Client: The target is a GrpB family protein from Bacillales.

Target sequence: MKEHDESNWPVWATEKIEIKAYDPNWIEKGTYEIIKLRELLSEFRVSEIEHIGSTSIPNLPAKPIIDMMAKINSFGDLAKIIERLEAENWSYVPKELDGREWRRFFVKVKDNKRECHLHLMLEDDEEHWEKQIKFRNKLREQPRLAQQYAELKRKLAAKTNDDREAYTEAKTDFVKSVLELN

Starting minibinder: MTPEEQFEKDKKEIFEILKDKLPQFGLSDKEIMKLADKMRSNWNPAELFRKNAPLYVQVVEEELNGGFIF

Predicted complex (target, then binder):
């Protein structure tokens, strides 16, 4: 293999993204990015766009990536959506790489940094959508839950592969317990 | 080459790419092989993987986070 063939991955793909202390600008950035997405996707039938994930929860340490999810009525316009988003620094993660039929997944890269994720979901897939909303809202409502989650994430980030499964199970149990709250 | 031999060859190619490009995750060879096996089983790894493999880093991060977005 020639040396030119070996060096093609961009910096944003190979850099480690570290968990950072909460930054209140994450909420403002989420609001800004949603407005931009509404404009960019205005010709498609996108009904709701929400800021989700750890950067949407006040006082929660997180990797500084703005996760957003959006409802569409079908994936029939995906090729046009891909073209429109690519013009604005978004890249489509091919479904075959992602391995998830329930979403179409995009990453926005700016200044050689991964900035945002977009999860397109079908309107009639209430399970994945409601799970994200409920988890976010419970942690927003109950700072003690956010603190517990931050501690779990810190412990998972510190573990070797020998312990990774145990902490993944603990995280799964935590998420399930939050989702079962009334 | 039999389909089984092609499958194993593709999987080894994916393994080597992931091992070289993603040291930041501190994965064991066993963990990398599991990712390579899953990737090959989900899709044809030839041209599509080579052209898009850097985007797989997002999927790796979710897998290591237990498959959760949050």
């Amino acid at each position: 293999m020639k040396e030119h063939d070996e060096s093609n991955w961009p910096v944003w793909a190979t850099e480690k993204i570290e968990i950072k202390a909460y930054d209140p600008n994450w909420i403002e950035k989420g609001t800004y990015e949603i407005i931009k997405l509404r404009e960019l996707l205005s010709e498609f039938r996108v009904s709701e766009i929400e800021h989700i994930g750890s950067t949407s929860i006040p006082n929660l340490p997180a990797k500084p990536i703005i996760d957003m999810m959006a409802k569409i009525n079908s994936f029939g316009d995906l090729a046009k959506i891909i073209e429109r988003l690519e013009a604005e620094n978004w890249s489509y993660v091919p479904k075959e790489l992602d391995g998830r039929e329930w979403r179409r997944f995009f990453v926005k890269v700016k200044d050689n940094k991964r900035e945002c994720h977009l999860h397109l979901m079908l309107e009639d897939d209430e399970e994945h959508w409601e799970k994200q909303i409920k988890f976010r809202n419970k942690l927003r409502e109950q700072p003690r839950l956010a603190q517990q989650y931050a501690e779990l994430k810190r412990k998972l980030a510190a573990k070797t592969n020998d312990d990774r499964e145990a902490y993944t199970e603990a995280k799964t149990d935590f998420v399930k317990s939050v989702l079962e709250l009334n | 080459m039999t389909p089984e031999e092609q499958f194993e060859k593709d999987k080894k190619e994916i393994f080597e790419i992931l091992k070289d490009k993603l040291p930041q995750f501190g994965l064991s060879d066993k963990e990398i092989m599991k990712l390579a096996d899953k990737m090959r089983s989900n899709w044809n790894p030839a041209e599509l993987f080579r052209k898009n493999a850097p985007l797989y880093v997002q999927v790796v991060e979710e897998e290591l986070n237990g498959g959760f977005i949050f």

Consultant: Every structure and binding effect we discuss is computed, not measured.

Client: What is the expected effect of the binder mutations K21Y/E31A?

Consultant: They are expected to diminish binding. In the starting binder, K21 rests against target W9 and hydrogen-bonds to the backbone of target E6, while E31 forms a salt bridge with target R164. Alanine cannot make that bridge, but this design has no reliable docked structure, so either mutation could be responsible.

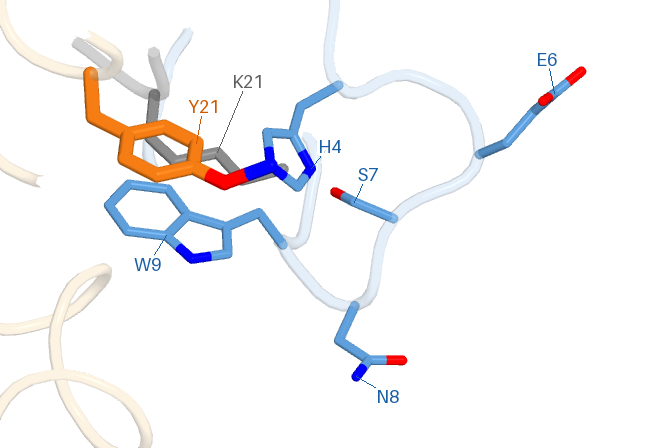
K21Y is shown near target E6 and W9, with the old side chain gray, the new one orange and target residues blue. Only one of the repeated predictions is pictured each time, with dashes for its possible hydrogen bonds; the discussion ignores those that don't recur across predictions.

Client: Is P54V better, worse or the same as the start?

Consultant: Far worse, by prediction. P54, in binder helix 3, nestles against target W9, P10 and W12. With valine, no convincing binding arrangement emerges. Proline's compact ring probably fits these tryptophans in a way that a branched side chain cannot.

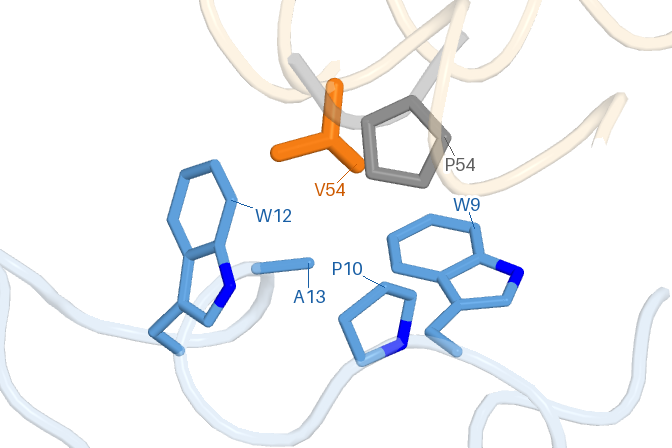
P54V is shown with target W9, P10 and W12.

Client: What does A53L/F70M do to binding?

Consultant: It weakens predicted binding. Binder A53 touches target W9, whereas leucine finds no stable contact. At the binder's tail, F70 lies against target G53, Q132, F135 and V175, but methionine only grazes Q132. The whole binder shifts, and the cost cannot be split between the mutations.

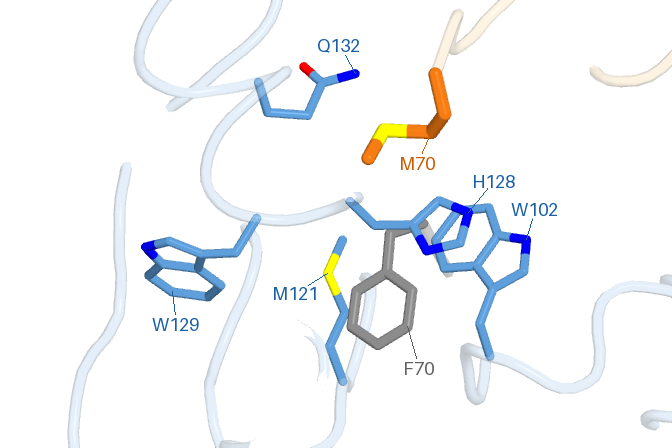
F70M is shown near target H128, W129 and Q132, with the old binder laid onto the new pose.

Client: Is the binder improved by Q24D?

Consultant: It appears not; predicted binding worsens sharply. Q24, in binder helix 1, hydrogen-bonds to the backbone of target A13 and T14. The aspartate design cannot be placed with confidence. A likely reason is that aspartate brings a negative charge and cannot donate a hydrogen bond to backbone carbonyls.

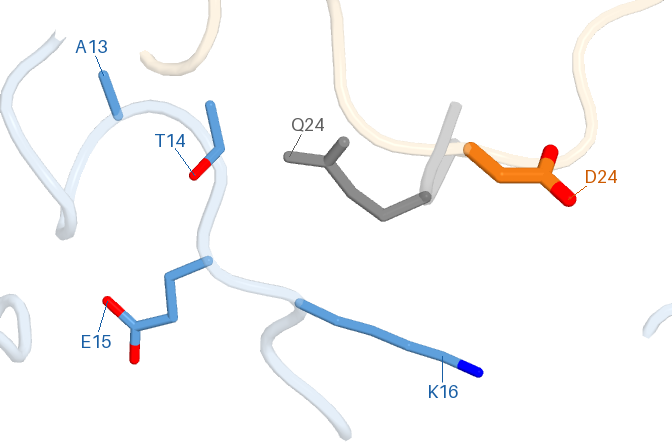
Q24D is shown beside target A13, T14, E15 and K16.

Client: Would K21L be expected to bind less well than the start?

Consultant: No, much better binding is predicted, and it becomes the current lead. Leucine gives up lysine's hydrogen bond to target E6 but stays against target W9, whose aromatic ring plausibly prefers an uncharged, greasy neighbor. Among other adjustments, binder D20 gains a hydrogen bond to that tryptophan, while binder L22 loses contact with it.

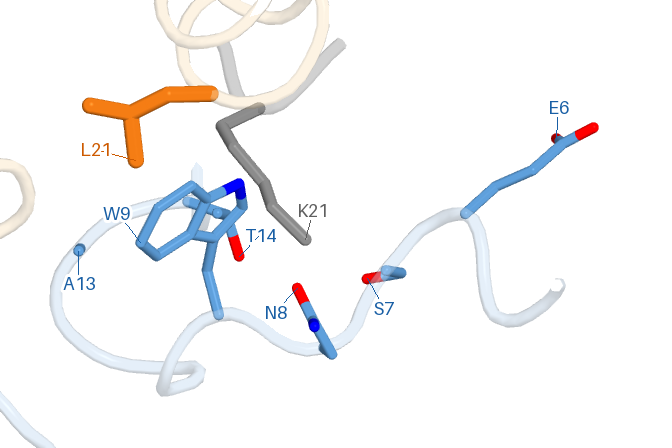
K21L is shown with target E6, W9 and A13.

Client: If Y56I/I69D were added, would the current lead lose grip?

Consultant: Yes, its modelled grip would loosen greatly. Binder position 56 touches target L97 with either residue. In the binder's tail, I69 fits among target I52, D67, H119 and Q132, and aspartate loses nearly all that packing. A carboxylate probably suits this partly greasy, partly acidic pocket poorly, though Y56I may contribute.

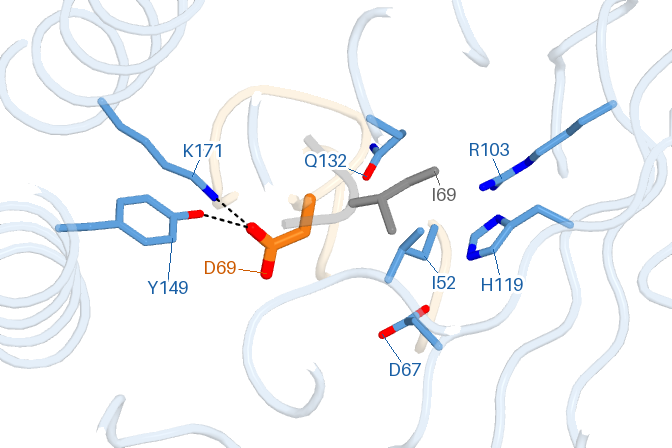
I69D is shown with target I52, D67, H119 and Q132.

Client: In short, what should I expect from E31D/Y56F?

Consultant: Weaker binding is predicted than with the current lead. Binder D31 keeps the salt bridge to target R164, and binder F56 still meets target L97. The shorter acid or the missing hydroxyl may matter, but the contacts do not explain the decline.

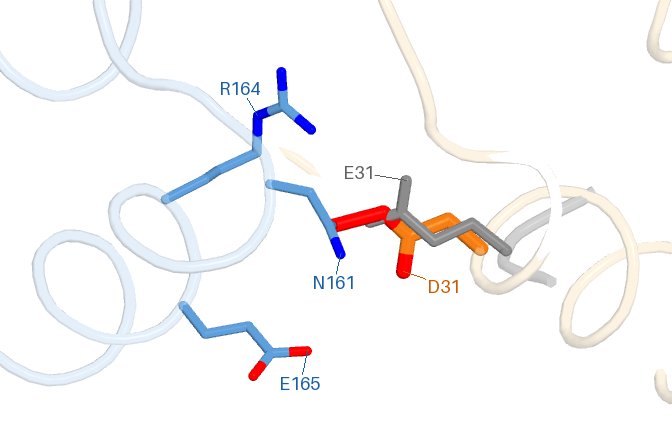
E31D is shown near target N161, R164 and E165.

Client: How does D20N/E61M compare with the current lead?

Consultant: It is predicted to be far worse. Binder position 20 switches its hydrogen bond from target W9 to E6. Binder E61 forms a salt bridge with target R114, whereas neutral methionine merely brushes target K63. Either loss could matter.

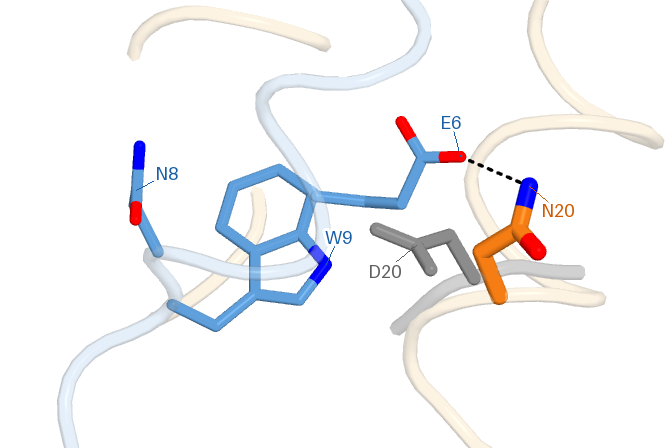
D20N is shown with target E6, N8 and W9.

Client: What does W43G/Q58P do to binding?

Consultant: It strengthens computed binding, so both mutations join K21L in the current lead. Binder loop position 43 hardly touches target E96 before or after. In binder helix 3, proline keeps glutamine's contacts with target F105 and V107 and replaces a hydrogen bond to target R114 with packing. A nonpolar ring may suit that patch, or glycine may relax the loop; neither is tested alone.

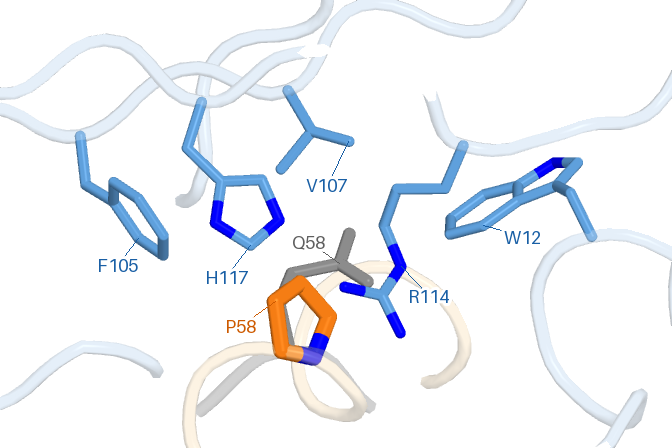
Q58P is shown with target F105, V107 and R114.

Client: Does N44A improve this binder?

Consultant: It appears not; the prediction is about the same, and the current lead stays. Binder loop residue N44 hydrogen-bonds to the backbone of target E96. Alanine loses the bond but keeps touching that residue, and new contacts from binder L48 to target E96 and L97 may compensate.

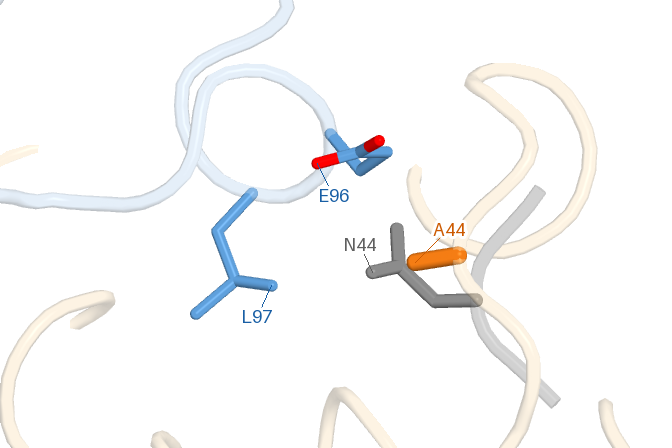
N44A is shown beside target E96 and L97.

Client: Is weaker binding predicted for N42Y/A53Y?

Consultant: Yes, much weaker binding is predicted. Binder Y42 settles against target G99, which asparagine only skims, and binder Y53 adds a hydrogen bond to alanine's contact with target W9. However, binder P54 loses that tryptophan, and binder D20 nears the like-charged target E6. Crowding around the tryptophan is plausible, though neither tyrosine is isolated.

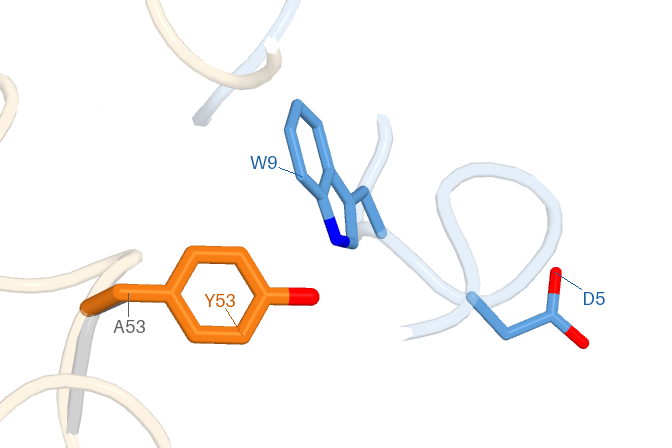
A53Y is shown with target D5 and W9.

Client: Would E31D/E62P lose grip on the target?

Consultant: Yes, its predicted grip would loosen severely, leaving no trustworthy docked structure. In the current lead, E31 pairs with target R164, and E62 with target R100 and R103. Proline removes the latter charge and may distort binder helix 3. E31D could share the blame, since it also appears in an earlier, poorer design.

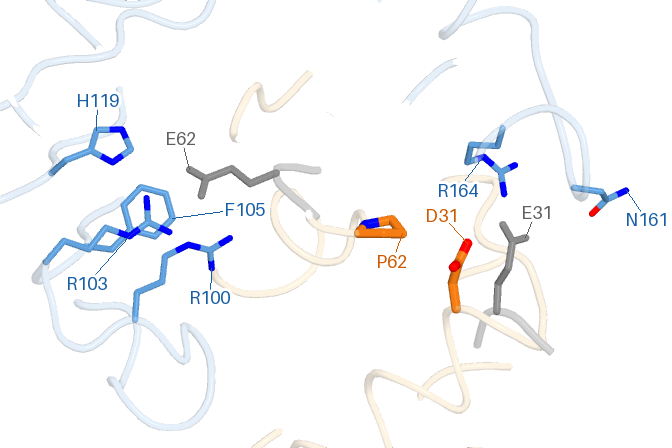
E31D/E62P is laid onto the earlier design's pose, near target R100, R103 and R164.

Client: What effect is expected from M39D/P58N?

Consultant: Diminished binding is expected. M39, in binder helix 2, lies against target L97, which the short, charged aspartate scarcely reaches. Binder N58 keeps contact with target F105 and V107 and hydrogen-bonds to target R114, much as glutamine does. Both mutations put polar groups by greasy surfaces, so either may be costly.

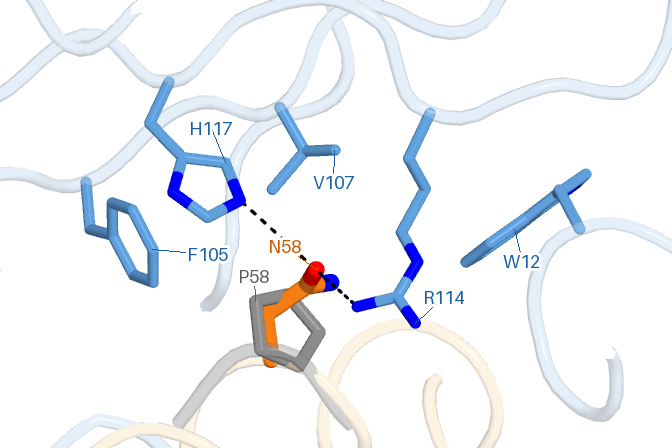
P58N is shown with target F105, V107 and R114.

Client: Is Q24S better, worse or the same?

Consultant: About the same in the predictions, so the current lead keeps glutamine. Serine hydrogen-bonds to the target backbone at T14 instead of A13 and still touches target K16. Set beside Q24D, this suggests that a neutral hydrogen-bond donor matters more here than length.

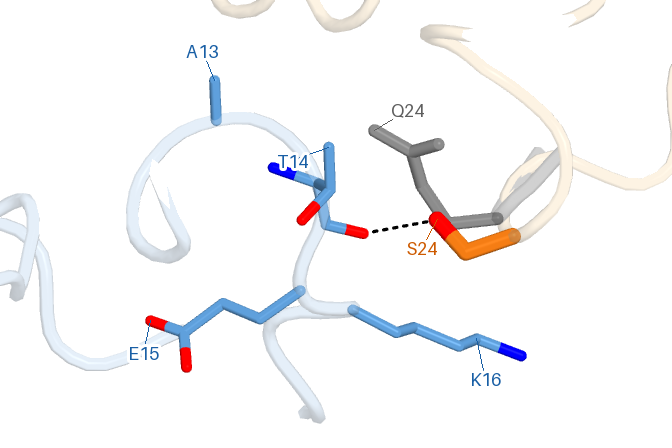
Q24S is shown beside target A13, T14 and K16.

Client: What does N44K do to binding?

Consultant: It weakens modelled binding. Lysine touches target E96 but loses asparagine's bond to its backbone and forms no salt bridge. Alanine loses that bond without penalty, so lysine's bulk or charge may be the problem; the contacts do not settle it.

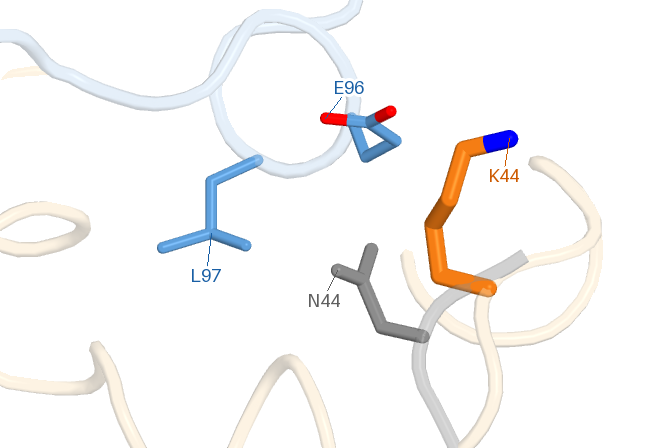
N44K is shown beside target E96 and L97.

Client: Is the binder improved by P58F?

Consultant: It appears not; predicted binding holds roughly steady, and proline stays. Phenylalanine keeps the contacts with target F105, V107 and R114 and also reaches target W12 and H117, while binder L55 loses its contact with W12. The site seems to accept nonpolar rings of quite different sizes without rewarding the extra reach.

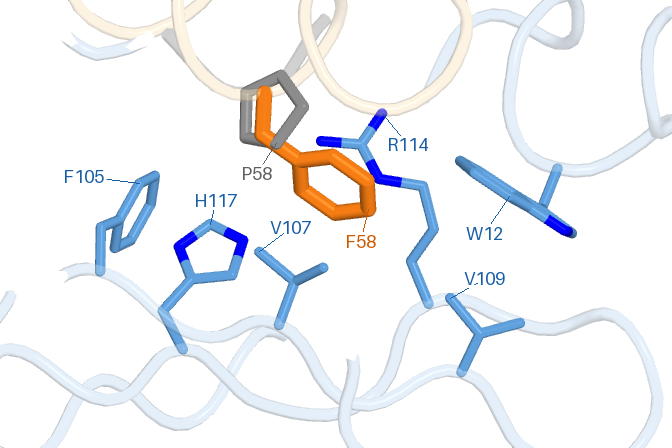
P58F is shown with target W12, F105, V107, R114 and H117.

Client: Would L27Q/V57E be expected to bind less well than the current lead?

Consultant: Yes, far weaker binding is expected. Binder Q27 meets target R164 more fully than leucine does, and binder E57 trades valine's contact with target A13 for a salt bridge to target R114. Meanwhile, binder Q24 and G26 lose their hydrogen bonds to target A13 and R164, respectively. The new contacts may displace better ones, though either mutation could be the cause.

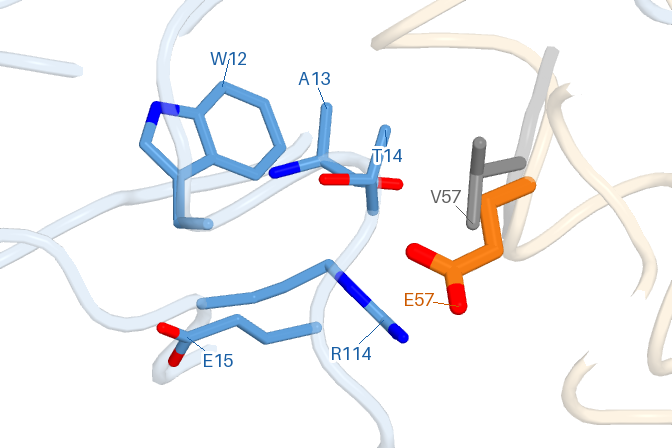
V57E is shown with target A13, T14 and R114.

Client: Which design ranks best overall?

Consultant: K21L/W43G/Q58P, which has a confidently modelled interface and is predicted to bind far better than the start.

Its sequence: MTPEEQFEKDKKEIFEILKDLLPQFGLSDKEIMKLADKMRSNGNPAELFRKNAPLYVPVVEEELNGGFIF

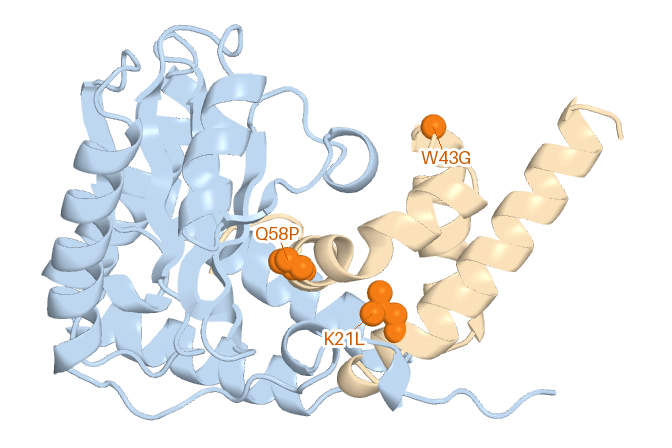
The whole final complex is shown with the target pale blue, the binder pale orange and the side chains changed by K21L/W43G/Q58P as orange spheres.

Client: What does this target want from a binder?

Consultant: The predictions favor snug nonpolar packing around target W9 and W12, most clearly from binder L21 and P54. They also favor a neutral hydrogen-bond donor, glutamine or serine, at binder position 24. Proline and phenylalanine serve about equally at binder position 58, as do asparagine and alanine at 44.

The evidence elsewhere comes from paired mutations and is less certain. On the binder, it favors a small residue at 53, M39 and Y56 against target L97, V57 against target A13, and hydrophobic I69 and F70 in the tail. It also supports keeping the binder's glutamates: E31 for target R164, E61 for target R114, and E62 for target R100 and R103.

The predictions argue against aspartate at binder position 24, valine at 54 and lysine at 44. More tentatively, they disfavor bulk at 53, proline at 62 and acids at the greasy positions 39, 57 and 69.